# A nanobody against the copper chaperone PCu(A)C

A methionine lying on a β-strand, with several histidines for company, was the most distinctive residue of this site. The target was the copper chaperone PCu(A)C from Chromatiaceae, and the binder was a nanobody, numbered sequentially along its chain. Every structure and outcome here was computed, and none was confirmed by experiment.

Target sequence: MVSSDAAAADAATELDIATPYARAVPAGTPHSAAFMSITNQGTADRALVAATSPVAEAVELHTHQRDAGIMRMRQVERIELPAGTTVALAPGGLHLMLIGLSGALEADTTLPLTLTLDDGSQLELSVPVAAPVTGGSSPSAQ

Starting nanobody: EVQLVESGGGLVQAGGSLRLSCVASGITQVIDFMAWYRQPPGNERDWVATILGERKHYADSVKGRFTVSRDNAKNTLYLQMNSLEPEDTATYYCWDTDRPIWGQGTLVTVSS

Modelled complex:
Amino acid sequence: MVSSDAAAADAATELDIATPYARAVPAGTPHSAAFMSITNQGTADRALVAATSPVAEAVELHTHQRDAGIMRMRQVERIELPAGTTVALAPGGLHLMLIGLSGALEADTTLPLTLTLDDGSQLELSVPVAAPVTGGSSPSAQ
Amino acid sequence: EVQLVESGGGLVQAGGSLRLSCVASGITQVIDFMAWYRQPPGNERDWVATILGERKHYADSVKGRFTVSRDNAKNTLYLQMNSLEPEDTATYYCWDTDRPIWGQGTLVTVSS
Repeated sequence: MVSSDAAAADAATELDIATPYARAVPAGTPHSAAFMSITNQGTADRALVAATSPVAEAVELHTHQRDAGIMRMRQVERIELPAGTTVALAPGGLHLMLIGLSGALEADTTLPLTLTLDDGSQLELSVPVAAPVTGGSSPSAQ
Repeated sequence: EVQLVESGGGLVQAGGSLRLSCVASGITQVIDFMAWYRQPPGNERDWVATILGERKHYADSVKGRFTVSRDNAKNTLYLQMNSLEPEDTATYYCWDTDRPIWGQGTLVTVSS
């Protein structure tokens, strides 16, 4: 019986991922971000400790941190997922940074994303790529 | 509601400089993931530069000539463009990746 006590499958089976999405970006753009809500439905506290995607050279965990009245993005080593809570990875807060993109992230496509939890378990996602918002000219929709 | 307003465009001779500004209004949190794009006449919009926290990244065509910077007290993103070439002629757009939203653009024309 492999890995059922402290195992990869236990944490992965206790998390519920809602509303995952990544920002569409045109070709040549080296970075984007991904967001989601993570609910820990289990009784043990967990943490997200790493992420990877084949479309990026690296995926980093980031937060915004107030420092002398200025909010700055900072890379973190982990995102805590307390038992029975929902943690939002959302614009202006915690998020995943996609670094060194191999190409465009086009709206209405998906990207593969693998999350690694503190117990070593992994959760594989197919993350929708969201179209740009119409606050001005859209680069691809026009 | 967040809005981005670009300014500082104009007509400049080759070899000249311009500084573009992008003022963000309606924000309730600091926006740390912003970029500049440009759209040459009759072409697609191309990425120019990104500011990502304290990291700065540039397209190969502008490295060494353009500098992106930010003034959080004024909620303003800047693009300092030096050694301008006719190929830099484009409408320049500010982009807030976090919402996301575009600005309305500012036209830069570089004459030879």

In the starting model, the binder's Asp32 and Phe33 lay against the target's Met73, His31 and Met97, and its Arg55 paired with Glu60. CDR3 met the target's Arg23, while framework aromatics covered the neighbouring loop. Each mutant was compared with the parent, the best design up to that point.

## CDR2 and CDR1 against the strands

Leu52Val, in CDR2, was predicted to be damaging. The leucine had only grazed the target's Met73, and the mutant could not be placed reliably, so the contacts offered little explanation.

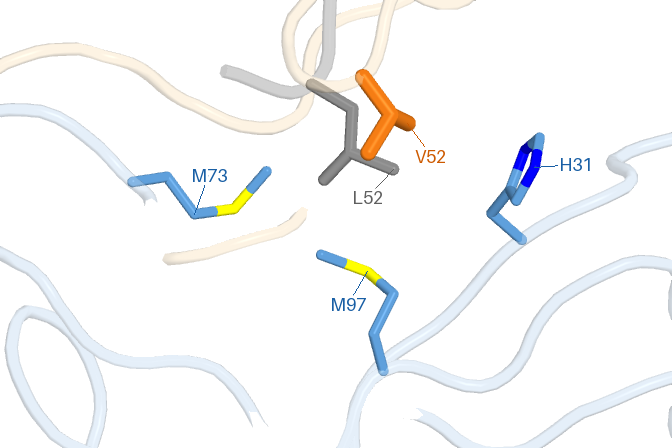
Leu52Val near the target's His31, Met73 and Met97, with the old side chain gray, the new one orange and target residues blue. Throughout, dashed lines are the polar contacts of just the one model drawn; some don't hold up in repeat predictions, and the text doesn't count them.

Thr50Gln, also in CDR2, was predicted to be tolerated. Where threonine had brushed the target's His31, the longer glutamine hydrogen-bonded to it and packed against both it and Pro30. The extra contacts brought no clear gain, and the parent was kept.

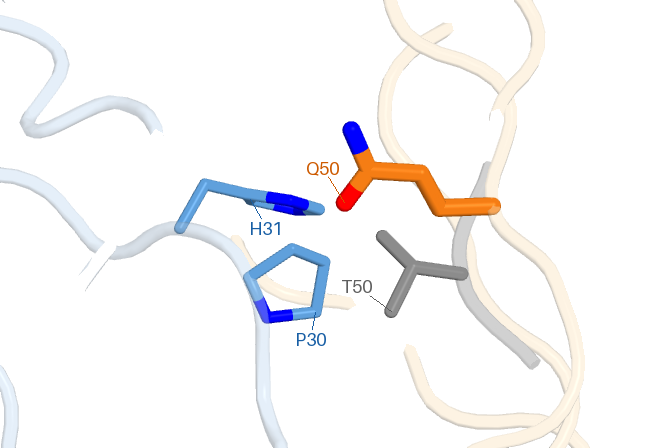
Thr50Gln beside the target's Pro30 and His31.

With Phe33His in CDR1 and Arg55Gly in CDR2, the modelled interface deteriorated. The phenylalanine had rested on the target's His31 and Met97, and the arginine had formed a salt bridge with Glu60. No dependable pose emerged, and this mutant alone could not separate the two substitutions.

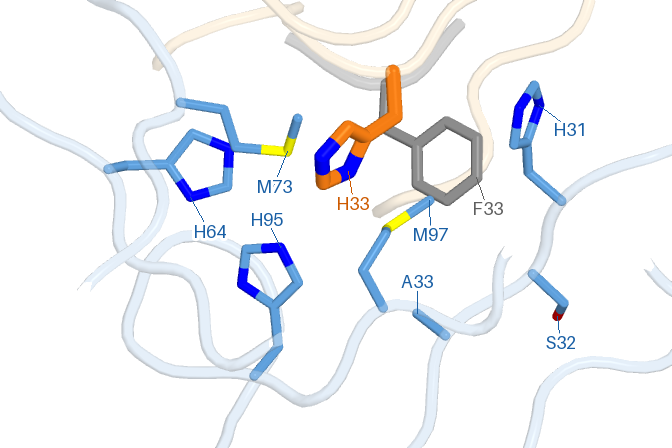
Phe33His among the target's His31, Met73, His95 and Met97.

## The CDR3 tip and the CDR1 side

Pro100Ser, in CDR3, left the prediction essentially unchanged. Proline had lain against the target's Arg23 and Pro132, but the serine mutant's position was too uncertain to tell what replaced those contacts. The parent stayed.

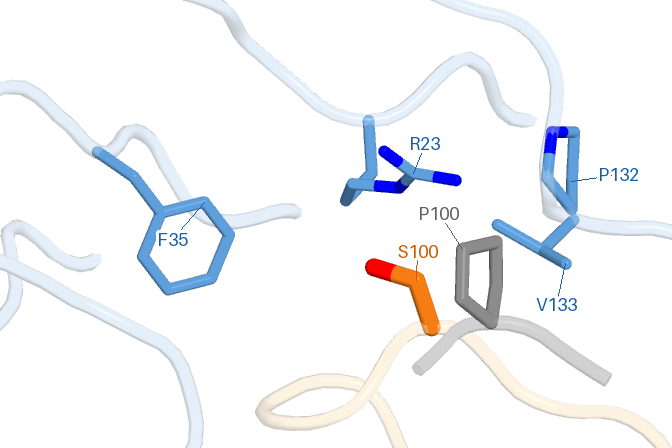
Pro100Ser near the target's Arg23, Pro132 and Val133.

On its own, Phe33His was predicted to be tolerated, though it was not adopted. The histidine ring kept the target's Met97 and exchanged His31 for Met73. This suggested that the earlier double mutant had suffered from losing Arg55, either alone or in combination.

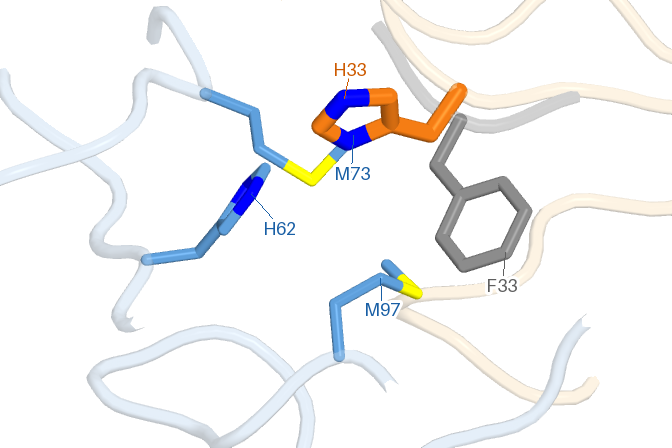
Phe33His with the target's His62, Met73 and Met97, the old binder laid onto the new pose.

Asp32Tyr in CDR1, together with Glu54Ser in CDR2, was predicted to be damaging. Aspartate had packed against the target's Met73, whereas the glutamate had no consistent partner. The mutant's docking was uncertain, leaving the cause unresolved.

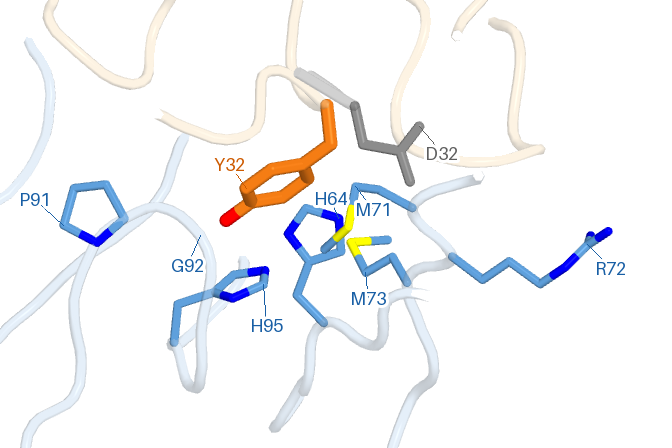
Asp32Tyr near the target's His64, Arg72 and Met73.

The modelled interface improved with Pro100Asp. Aspartate gave up the target's Pro132 but stayed against Arg23, whose positive charge suits a carboxylate. The binder's Trp95 also settled onto Arg23 and Val25, so part of the benefit may have been indirect. This mutant became the parent.

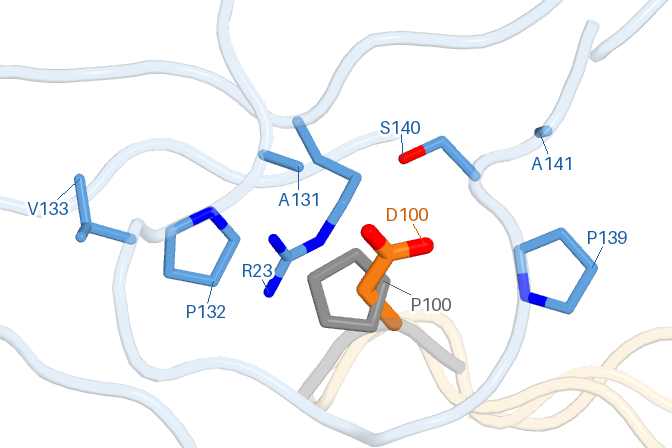
Pro100Asp beside the target's Arg23, Pro132 and Val133.

## Around Met73 and His31

Gly53Phe, in CDR2, made the modelled interface deteriorate. The new ring packed on the target's Met73, which glycine had scarcely reached, but the binder shifted. Its Phe33 lost Met73 and its Thr50 lost His31, suggesting that the rigid ring fitted only at its neighbours' expense.

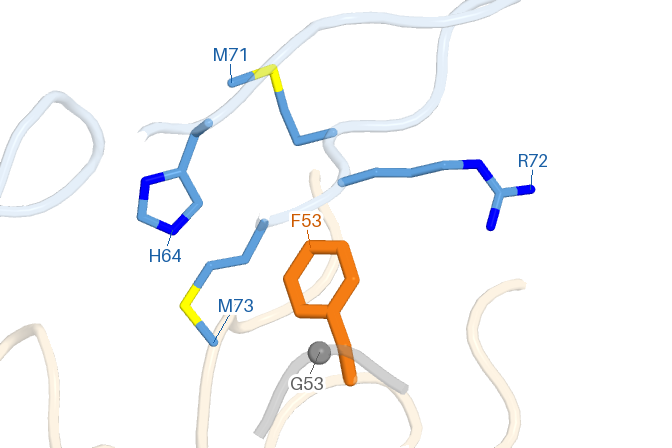
Gly53Phe near the target's His64, Arg72 and Met73.

His57Tyr, further along CDR2, was predicted to be advantageous and was carried forward. Tyrosine lost a hydrogen bond to the target's His31 but kept the packing, perhaps better served by a larger ring. Elsewhere, the binder's Asp100 gained a hydrogen bond to the backbone of Val133, while its Trp47 lost contact with Gly28.

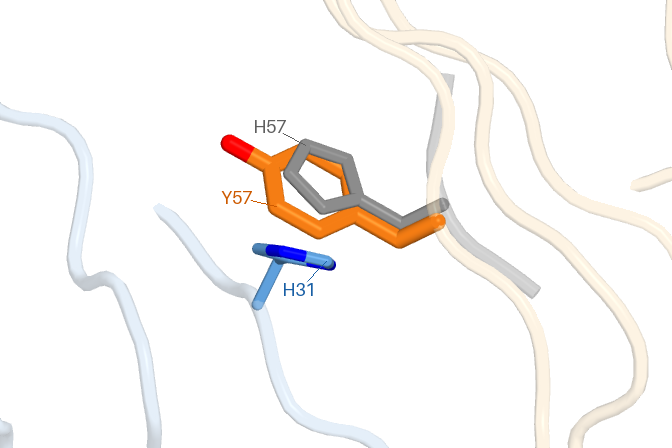
His57Tyr against the target's His31.

The pair Phe33Ala and Glu54Asp was predicted to be damaging. In this parent, phenylalanine touched the target's His31, Ser32, Met73 and Met97, and alanine held none of them consistently. Either acid at position 54 formed a salt bridge with Arg72, making the missing ring the likelier cause, although it was not isolated.

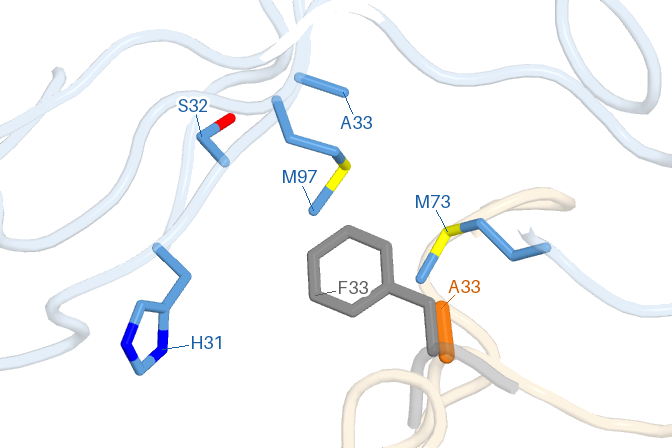
Phe33Ala facing the target's His31, Ser32, Met73 and Met97.

## The flanks and centre of the site

With Asp100Trp, the modelled interface deteriorated sharply. Tryptophan spread over the target's Arg23, Ala24, Val25 and Pro132, but the charge and the hydrogen bond to Val133 were gone. The binder's Trp95 lost Arg23 and Val25, and its Trp47 lost Thr29. The bulky newcomer seemed to have displaced more useful packing.

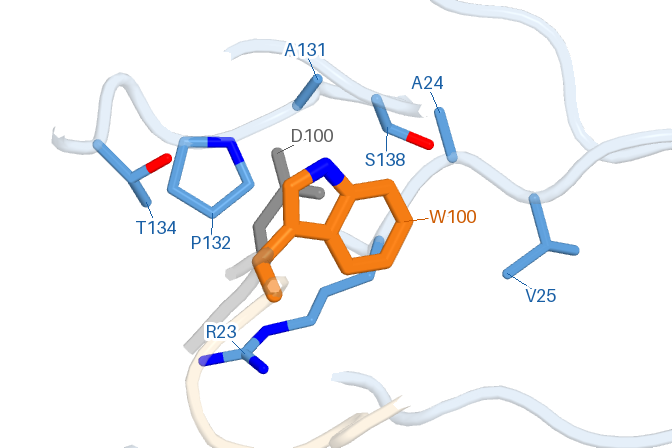
Asp100Trp beside the target's Arg23, Ala24, Val25 and Pro132.

Asp32Thr was predicted to be damaging. Aspartate had packed against the target's Arg72 and Met73 and hydrogen-bonded to the Met73 backbone. Threonine still touched Met73 and found a hydrogen bond to His64, which apparently did not make up for the backbone bond and the negative charge near Arg72.

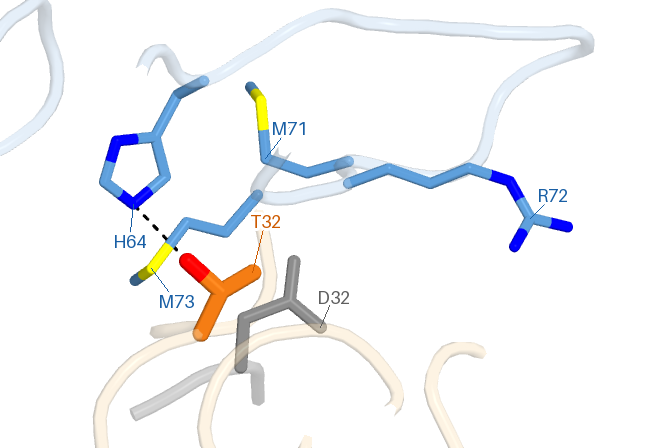
Asp32Thr among the target's His64, Arg72 and Met73.

Combining Phe33Ala with Thr50Leu was predicted to be severely damaging. Both original residues had packed on the target's His31, and the phenylalanine also covered Ser32 and two methionines. The mutant had no trustworthy pose. Losing the ring was again a plausible cause, but leucine's share remained unknown.

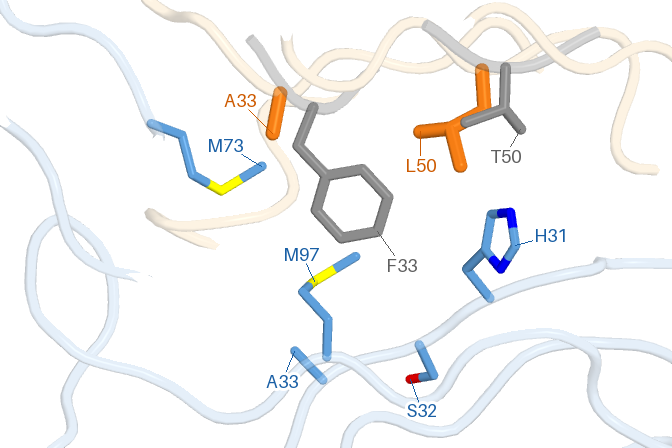
Phe33Ala and Thr50Leu near the target's His31, Met73 and Met97.

Thr28Gln in CDR1 and Gly53Leu in CDR2 together improved the modelled interface, and both entered the parent. Position 28, previously without a stable partner, made a backbone-to-backbone hydrogen bond with the target's Met71. Leucine packed on Met73, perhaps adapting more easily than phenylalanine had. The binder's Leu52 moved from Met73 to Ile99 and its Asp98 reached His64, while its Val30 and Phe33 lost Ile70 and Ser32, respectively. Neither substitution could be credited separately.

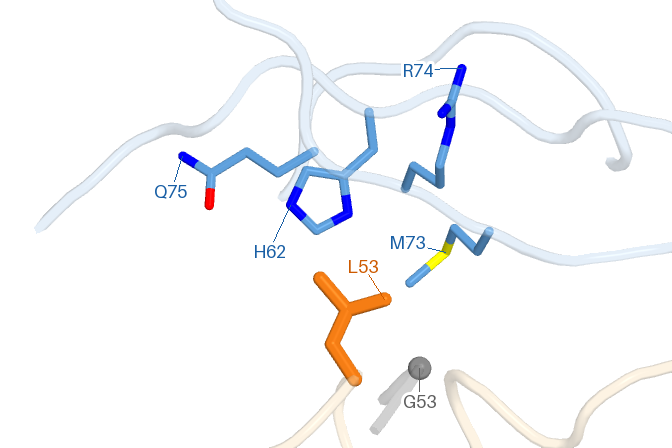
Gly53Leu beside the target's His62, Met73 and Gln75.

## CDR3 and the hydrophobic patch

Asp98Leu, in CDR3, was predicted to be strongly advantageous. Aspartate had touched the target's His64 and Pro91 and hydrogen-bonded to the Gly92 backbone. Leucine packed on His95 instead, keeping the main-chain bond to Arg23, while the binder's Asp100 lost its bond to Val133. A nonpolar side chain may have avoided the cost of burying a charge here. This mutant became the parent.

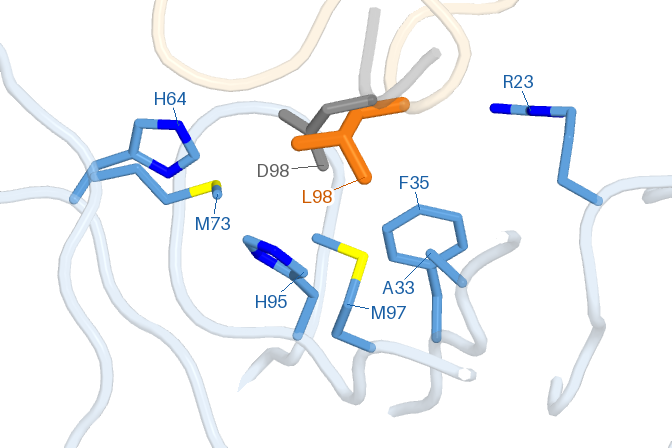
Asp98Leu among the target's Arg23, Phe35, His64 and His95.

The modelled interface deteriorated greatly under Leu52Pro and Tyr57His. Leucine had been lying on the target's Met97 and Ile99, and tyrosine on His31, but the mutant could not be positioned with confidence. Proline may have strained the CDR2 backbone, and histidine undid an earlier gain, so both could have contributed.

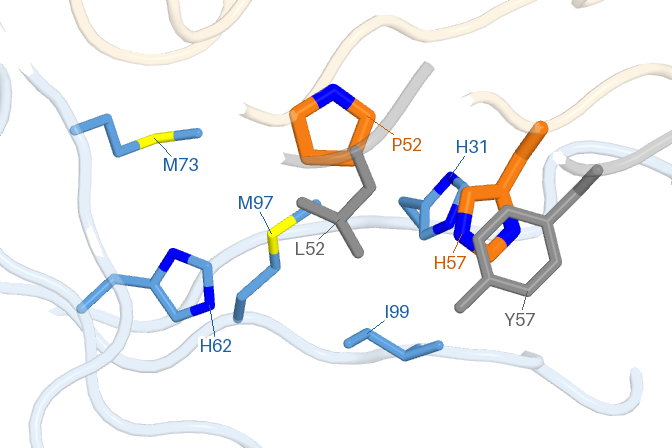
Leu52Pro and Tyr57His near the target's His31, Met97 and Ile99.

Asp100Glu was predicted to be highly damaging. Both acids packed against the target's Arg23 and formed a salt bridge with it, and glutamate also reached Pro132. Yet the binder's Trp95 lost Arg23, Val25 and Pro26. As with tryptophan at this position, a longer side chain appeared to unseat that neighbour.

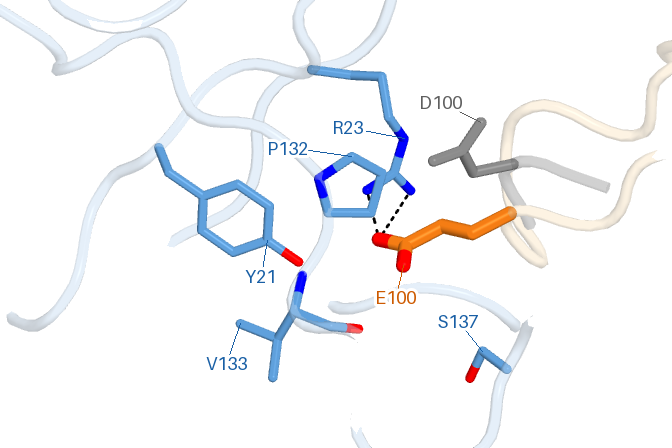
Asp100Glu beside the target's Arg23, Pro132 and Val133.

## What the target wants

The best design carried Thr28Gln, Gly53Leu, His57Tyr, Asp98Leu and Pro100Asp. Its modelled interface was confidently placed and far better than the starting one.

Final nanobody: EVQLVESGGGLVQAGGSLRLSCVASGIQQVIDFMAWYRQPPGNERDWVATILLERKYYADSVKGRFTVSRDNAKNTLYLQMNSLEPEDTATYYCWDTLRDIWGQGTLVTVSS

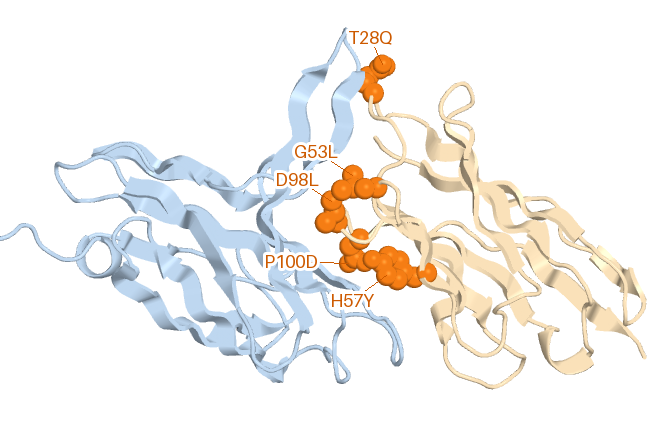
The final complex, with the target pale blue, the binder pale orange and the side chains that differ from the start as orange spheres.

Over the target's His31, Met73, Met97 and Ile99, the predictions favored a largely nonpolar cover: a ring at binder position 33, leucine at 52, tyrosine at 57 and, alongside Gln28, leucine at 53. Polar anchors bordered it, with Asp32 bonded to the Met73 backbone, Arg55 paired with Glu60, and the CDR1 main chain bonded to Met71.

In CDR3, they favored leucine at 98 against the target's His95 and a short acid at 100 beside Arg23. That arrangement left the binder's Trp95 on the target's loop, next to the framework contacts from Tyr37, Trp47 and Trp102.

They disfavored glutamate or tryptophan at binder position 100, phenylalanine at 53, valine at 52, threonine at 32 and the combinations that removed the ring at 33. Extra contacts from a new side chain were a poor guide when its neighbours lost theirs.